# Changing a minibinder against a cyanobacterial cupin

The target is a cupin domain-containing protein from Cyanobacteriota.

Target sequence: MTHPTQLETASNQQVPAAETTPASLSVQLKDQIDYSKPGVTRKVLIKNQTSSFMLMCITAGTVLPEHTAPRNVSLTILEGYGCLTIEDKEVRLEAGVFVYMPANTPHSLRADENLAFLHT

Starting binder sequence: SLEGLSREERLERFRIDGVNFYGYLESEGDSEEQIKKWLFKMFKQIVGSDDEELFKRNYEKIRRLYNQ

This is the structural model for those sequences.
Amino acid sequence: MTHPTQLETASNQQVPAAETTPASLSVQLKDQIDYSKPGVTRKVLIKNQTSSFMLMCITAGTVLPEHTAPRNVSLTILEGYGCLTIEDKEVRLEAGVFVYMPANTPHSLRADENLAFLHT
Amino acid sequence: SLEGLSREERLERFRIDGVNFYGYLESEGDSEEQIKKWLFKMFKQIVGSDDEELFKRNYEKIRRLYNQ
Repeated sequence: MTHPTQLETASNQQVPAAETTPASLSVQLKDQIDYSKPGVTRKVLIKNQTSSFMLMCITAGTVLPEHTAPRNVSLTILEGYGCLTIEDKEVRLEAGVFVYMPANTPHSLRADENLAFLHT
Repeated sequence: SLEGLSREERLERFRIDGVNFYGYLESEGDSEEQIKKWLFKMFKQIVGSDDEELFKRNYEKIRRLYNQ
């Protein structure tokens, strides 16, 4: 039994997805870490209009150049080593380090070893 | 690390890292124009070049890869 799709005038365009409803999530972040691709791997855990939670996995030698974010940012380091430069101050990154930066704070990051962190 | 990479290998590294940086920046609300500026800064650092035409070709590859 076939059912014609209905919303568009001249085509079988799918109805736009309405799956913006938030869902609860529980995940062991260390099980999600992935260094198999060189450079930066970004895994979106939760993203909605008010929140962005991403797991960032960065292989040794990678640099994220200086930039700013329009939102407040936090980093929670899960494993690895690196350096985060905030304006003119350097912060050593290692497991357990938590960093908070207000919106529009210039920063750059260098991974000295494979580095993984939760970015919010 | 970039040490010992050929020009082609550096370009591939830029495209891979650039796709992830593009998505990261977009998720934080940057306009496409601002994303392009941040990616050009990354290009200069990874590739070691300020060739705007070479950057533009590789930026378009990043956009296509990101939108797949």

Every structure and outcome here reflects a computer model's prediction of the interface, not a lab measurement.

## M42L

Met42, on the binder's second helix, rests against the target's Pro65. Following M42L, the target is predicted to be bound about as well as by the starting design.

Leu42 keeps the proline contact, suggesting that another medium-sized hydrophobic side chain can do the same job. The starting design stays in place.

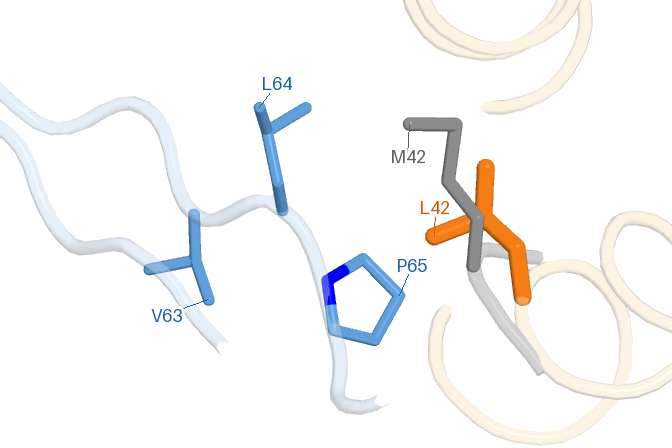
M42L beside target Val63, Leu64 and Pro65, with the old side chain gray, the new one orange and target residues blue. In every panel, a dashed line is a polar contact in that particular model; the discussion ignores those that don't recur across predictions.

## S27E+M42Y

Ser27, on the binder's first helix, hydrogen-bonds to target Arg42 and touches Lys47, while binder Met42 meets Pro65. The S27E+M42Y mutant shows essentially unchanged binding in the prediction and is not kept.

Glu27 forms a salt bridge with target Lys47, hydrogen-bonds to Ser52 and touches Met54, gains that may just offset losing the Arg42 bond. Tyr42 still lies against the proline.

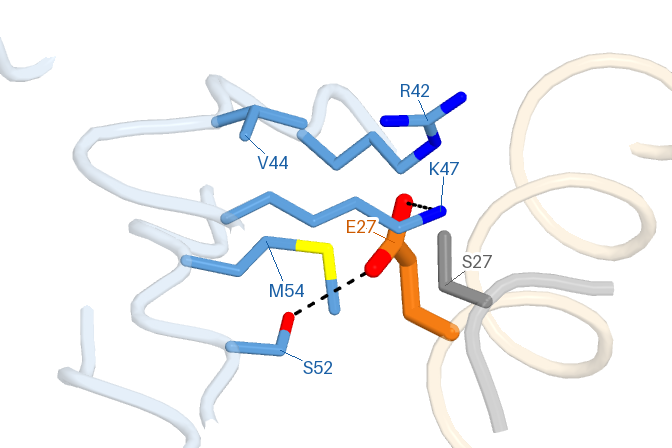
S27E among target Arg42, Lys47, Ser52 and Met54.

## F14L+M42Q

Binder Phe14, on the first helix, has no lasting target contact, whereas Met42 leans on target Pro65. In terms of predicted binding, F14L+M42Q makes the binder inferior to the starting design.

Leu14 finds no steady partner either, and Gln42 still touches Pro65, but the binder shifts on the target. A polar amide may suit the proline ring poorly, or Phe14 may support the binder's fold; this mutant cannot separate the two.

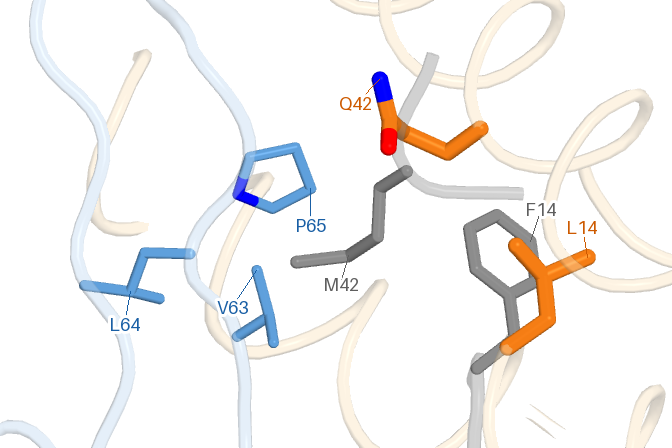
F14L+M42Q, with target Val63, Leu64 and Pro65.

## Y24M+S27D

Tyr24, on the binder's first helix, sits against target Met54, Met56, His67 and His119, hydrogen-bonding to the last. Binder Ser27 meets target Arg42 and Lys47. By the model's reckoning, Y24M+S27D is a stronger binder than the starting design, and it becomes the best design so far.

Met24 touches the same residues without the hydrogen bond. Asp27 forms salt bridges with Arg42 and Lys47 and contacts target Ser52 and Met54. Flexible methionine may fit better, or the charge pairing may help, but neither change can take the credit alone.

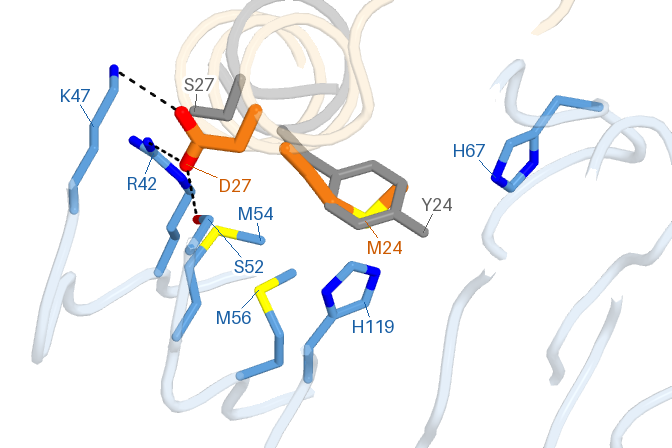
Y24M+S27D, with target Arg42, Lys47, Met54, Met56, His67 and His119.

## E26Q+E28K

Near the end of the binder's first helix, Glu26 only grazes target Lys47. Binder Glu28 lies against target Ala69, Val73 and His119 and hydrogen-bonds to that histidine. E26Q+E28K is expected to lower affinity relative to the best design so far.

Gln26 has no stable contact, while Lys28 keeps the glutamate's partners. Removing two negative charges and adding a positive one is plausibly unfavorable near the target's Arg42, Lys47 and Arg71.

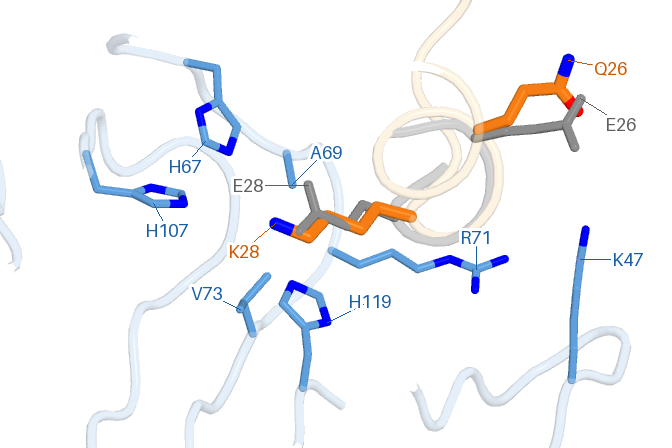
E26Q+E28K, with target Lys47, Ala69, Arg71, Val73 and His119.

## F21I

Phe21, on the binder's first helix, sets its ring against target Leu64, Pro65 and His67. After F21I, the target is predicted to be held about as well as by the best design so far, which keeps its place.

Ile21 touches target Val40 instead, and binder Glu28 and Asp30 gain hydrogen bonds to His67. These adjustments may make up for the missing ring.

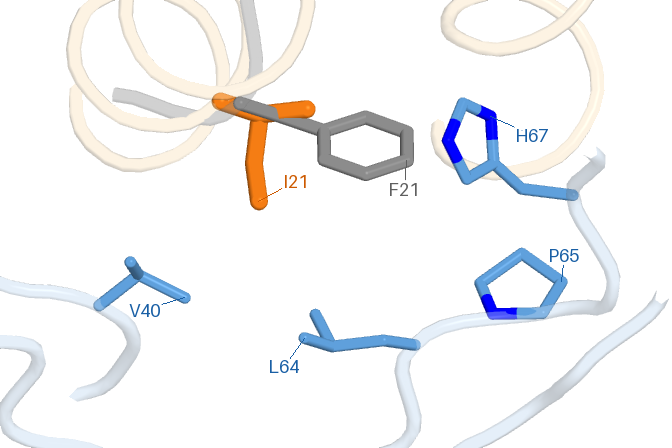
F21I beside target Val40, Leu64, Pro65 and His67.

## F21R

Arginine now replaces the same binder phenylalanine next to target Leu64, Pro65 and His67. The F21R mutant shows greatly reduced predicted binding compared with the best design so far.

Arg21 hydrogen-bonds to His67 and the Pro65 backbone, but the ring's packing is gone. Those bonds probably cannot repay the cost of drawing a charged group out of water into a largely nonpolar spot.

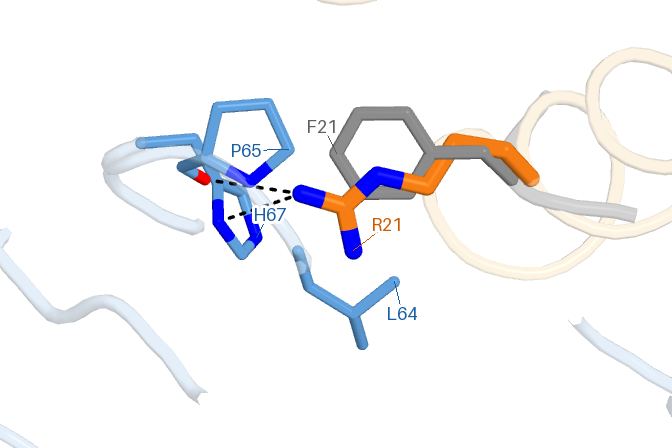
F21R beside target Leu64, Pro65 and His67.

## R13Y+D17V

On the binder's first helix, Arg13 touches target Pro38 and hydrogen-bonds to Thr62. Binder Asp17 rests on target Gly39 and Val40, bonding to the Val40 backbone. For modelled binding, R13Y+D17V leaves the binder inferior to the best design so far.

Tyr13 retains the Thr62 bond, but Val17 hardly reaches its neighbors. Valine's side chain cannot accept a hydrogen bond, a likely cost, although the change at position 13 may also contribute.

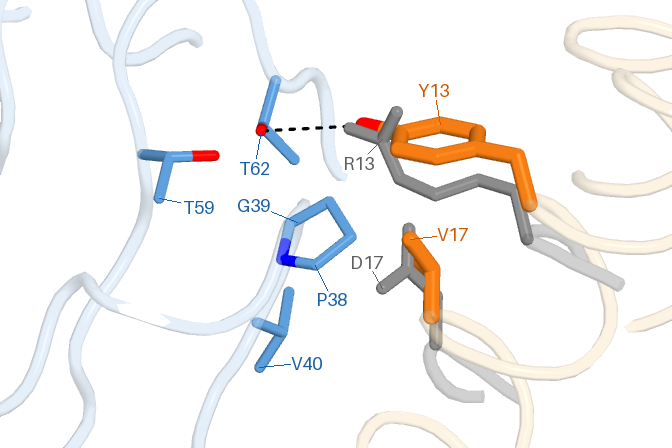
R13Y+D17V, with target Pro38, Gly39, Val40 and Thr62.

## G29L

Gly29, in the loop after the binder's first helix, just brushes target Pro70 and Arg71. The model rates G29L a far weaker binder than the best design so far.

Leu29 makes no steady target contact, and binder Asn20 and Gly23 lose contacts with target Arg42. Glycine allows backbone angles that strain other residues, so the loop may need it to turn properly.

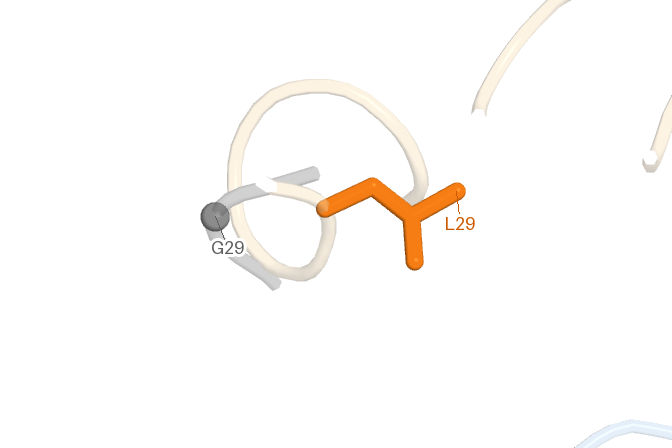
G29L with the old binder laid onto the new pose, and no target residue near enough to draw.

## D30I

Asp30, next along the binder's loop, lies against target Pro70. D30I is expected to lower affinity sharply from that of the best design so far.

The model cannot place this mutant on the target with confidence, so contacts offer no explanation. Aspartate often stabilizes turns, and branched, hydrophobic isoleucine may disturb this one.

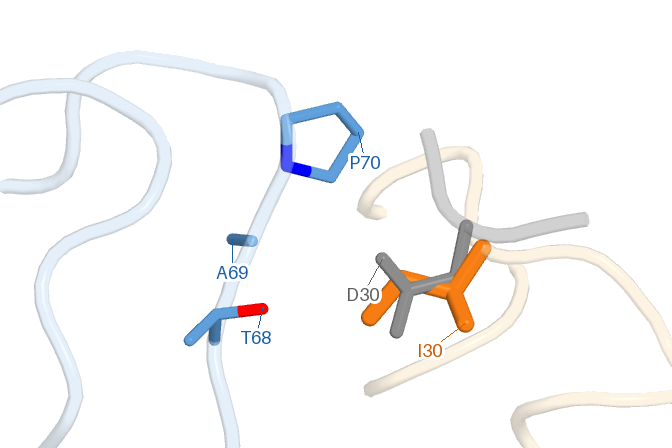
D30I near target Thr68, Ala69 and Pro70.

## G29W+Q45L

Binder Gly29 skims target Pro70 and Arg71, while Gln45, on the second helix, touches target Val63 and hydrogen-bonds to its backbone. Following G29W+Q45L, the target is predicted to be bound far more weakly than by the best design so far.

Trp29 contacts target Thr68, Ala69 and Pro70, but Leu45 loses hold of Val63. The binder shifts, and its Asp17 no longer bonds to target Val40. Losing the glycine may again be costly despite the new contacts, though Q45L could share the blame.

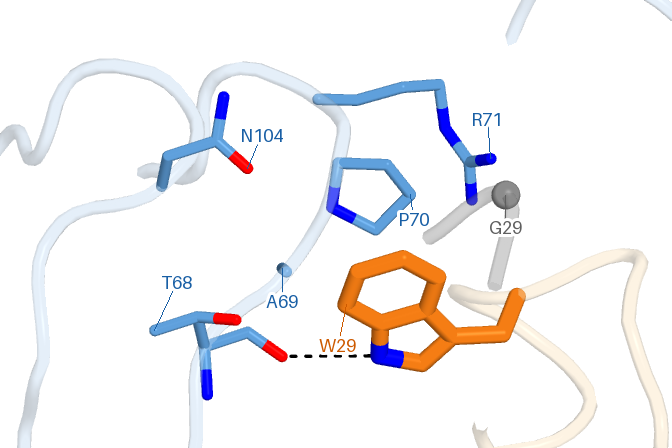
G29W near target Thr68, Ala69, Pro70 and Arg71.

## F21N

Small, polar asparagine replaces binder Phe21, the ring that meets target Leu64, Pro65 and His67. The F21N mutant shows about the same computed binding as the best design so far and is not carried forward.

Asn21 makes only glancing contact with target Val40 and Leu64, while binder Trp38 now reaches Leu64. With both isoleucine and asparagine tolerated, arginine's problem is probably its charge or length more than the absent ring.

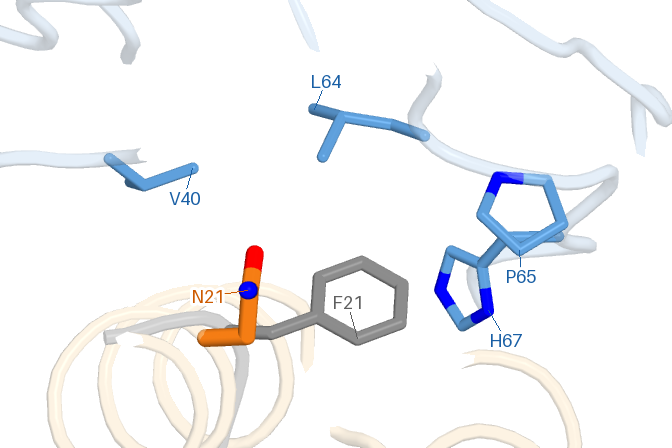
F21N beside target Val40, Leu64, Pro65 and His67.

## M42W

Tryptophan takes over from binder Met42, which sits against target Pro65. In terms of predicted binding, M42W puts the binder behind the best design so far.

Trp42 still touches Pro65, but neighboring binder Lys41 loses both its contact with that proline and its bond to the target's Glu66 backbone. The double ring may be too bulky for a position that accepts leucine and, in a paired change, tyrosine.

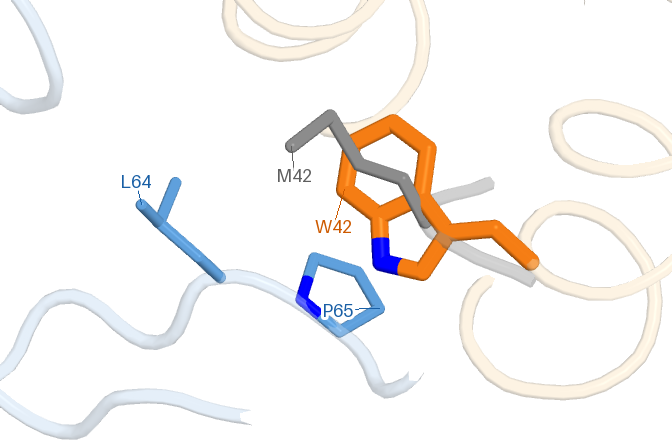
M42W beside target Leu64 and Pro65.

## W38T

Trp38, on the binder's second helix, covers target His67 and Thr68. By the model's reckoning, W38T is a stronger binder than the best design so far, and the change is carried forward alongside Y24M+S27D.

Thr38 touches only His67. Binder Glu28 gains hydrogen bonds to His67 and the target's Arg71 backbone, and Gln45 reaches target Pro65. A smaller side chain may let this target loop settle more comfortably. The Glu28 bonds also appear in the Phe21 mutants, so they alone cannot explain the gain.

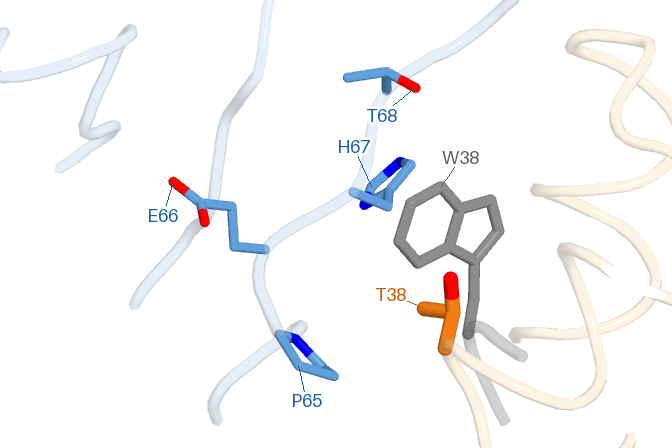
W38T beside target Pro65, Glu66, His67 and Thr68.

## D27S

Binder Asp27 forms salt bridges with target Arg42 and Lys47 and touches Ser52 and Met54. D27S, which restores the starting residue, is expected to raise affinity above that of the best design so far, and it is kept.

Ser27 gives up the salt bridges but retains the Met54 contact and a backbone hydrogen bond to target Arg71. Target Arg42 now bonds to the backbone of binder Asn20. Aspartate's charge pairing may not have covered the cost of shedding its surrounding water.

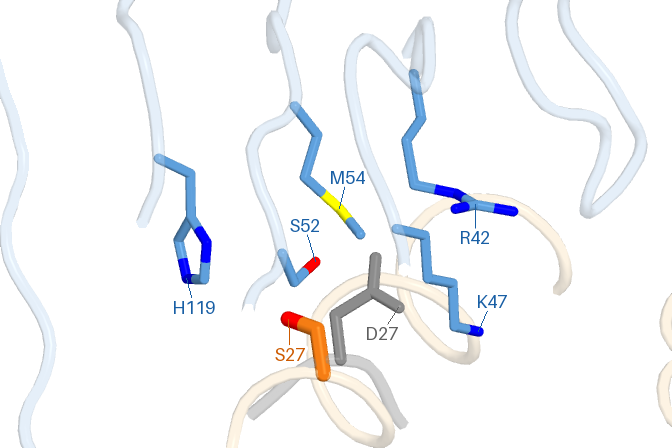
D27S among target Arg42, Lys47, Ser52 and Met54.

## M24N

Binder Met24 now nestles against target Met56, Leu64 and His119. Following M24N, the target is predicted to be bound less well than by the best design so far.

Asn24 touches target Met54, Met56 and His119 and hydrogen-bonds to the histidine, but misses Leu64. This largely hydrophobic patch seems to value a nonpolar side chain above an extra hydrogen bond.

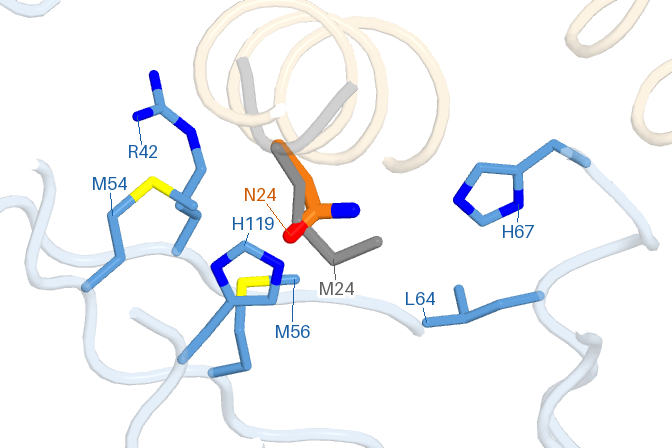
M24N among target Met54, Met56, Leu64 and His119.

## The final design: Y24M+W38T

The best design overall differs from the start by Y24M+W38T. It is predicted to bind far better than the start, and its interface is modelled with confidence.

Final binder sequence: SLEGLSREERLERFRIDGVNFYGMLESEGDSEEQIKKTLFKMFKQIVGSDDEELFKRNYEKIRRLYNQ

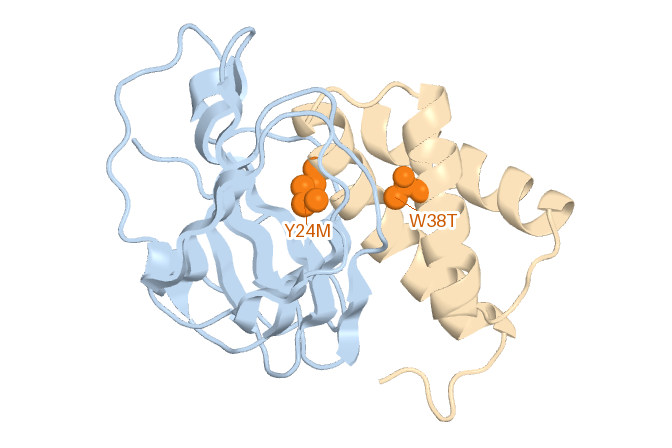
The whole final complex, with the target pale blue, the binder pale orange and side chains that differ from the start as orange spheres.

## What this target wants from a binder

The predictions favor a first helix that combines nonpolar packing with hydrogen bonds. At binder position 24, flexible, hydrophobic methionine suits target Met56, Leu64 and His119. Binder Asp17 and Asn20 bond to the target's Val40 backbone, while Glu28 engages target His67, His119 and Arg71, and Glu26 pairs with target Lys47. Not every salt bridge helps, however: in the final setting, position 27 prefers serine to aspartate.

On the second helix, the predictions favor compact threonine over tryptophan at 38. A medium-sized hydrophobic residue at 42 serves well against target Pro65, flanked by binder Lys41 and Gln45. Position 21 accepts phenylalanine, isoleucine or asparagine.

The changes most clearly disfavored are arginine at 21 and bulky hydrophobic replacements for the loop's Gly29 or Asp30. Asparagine at 24, tryptophan at 42 and a joint shift toward positive charge at 26 and 28 also weaken predicted binding.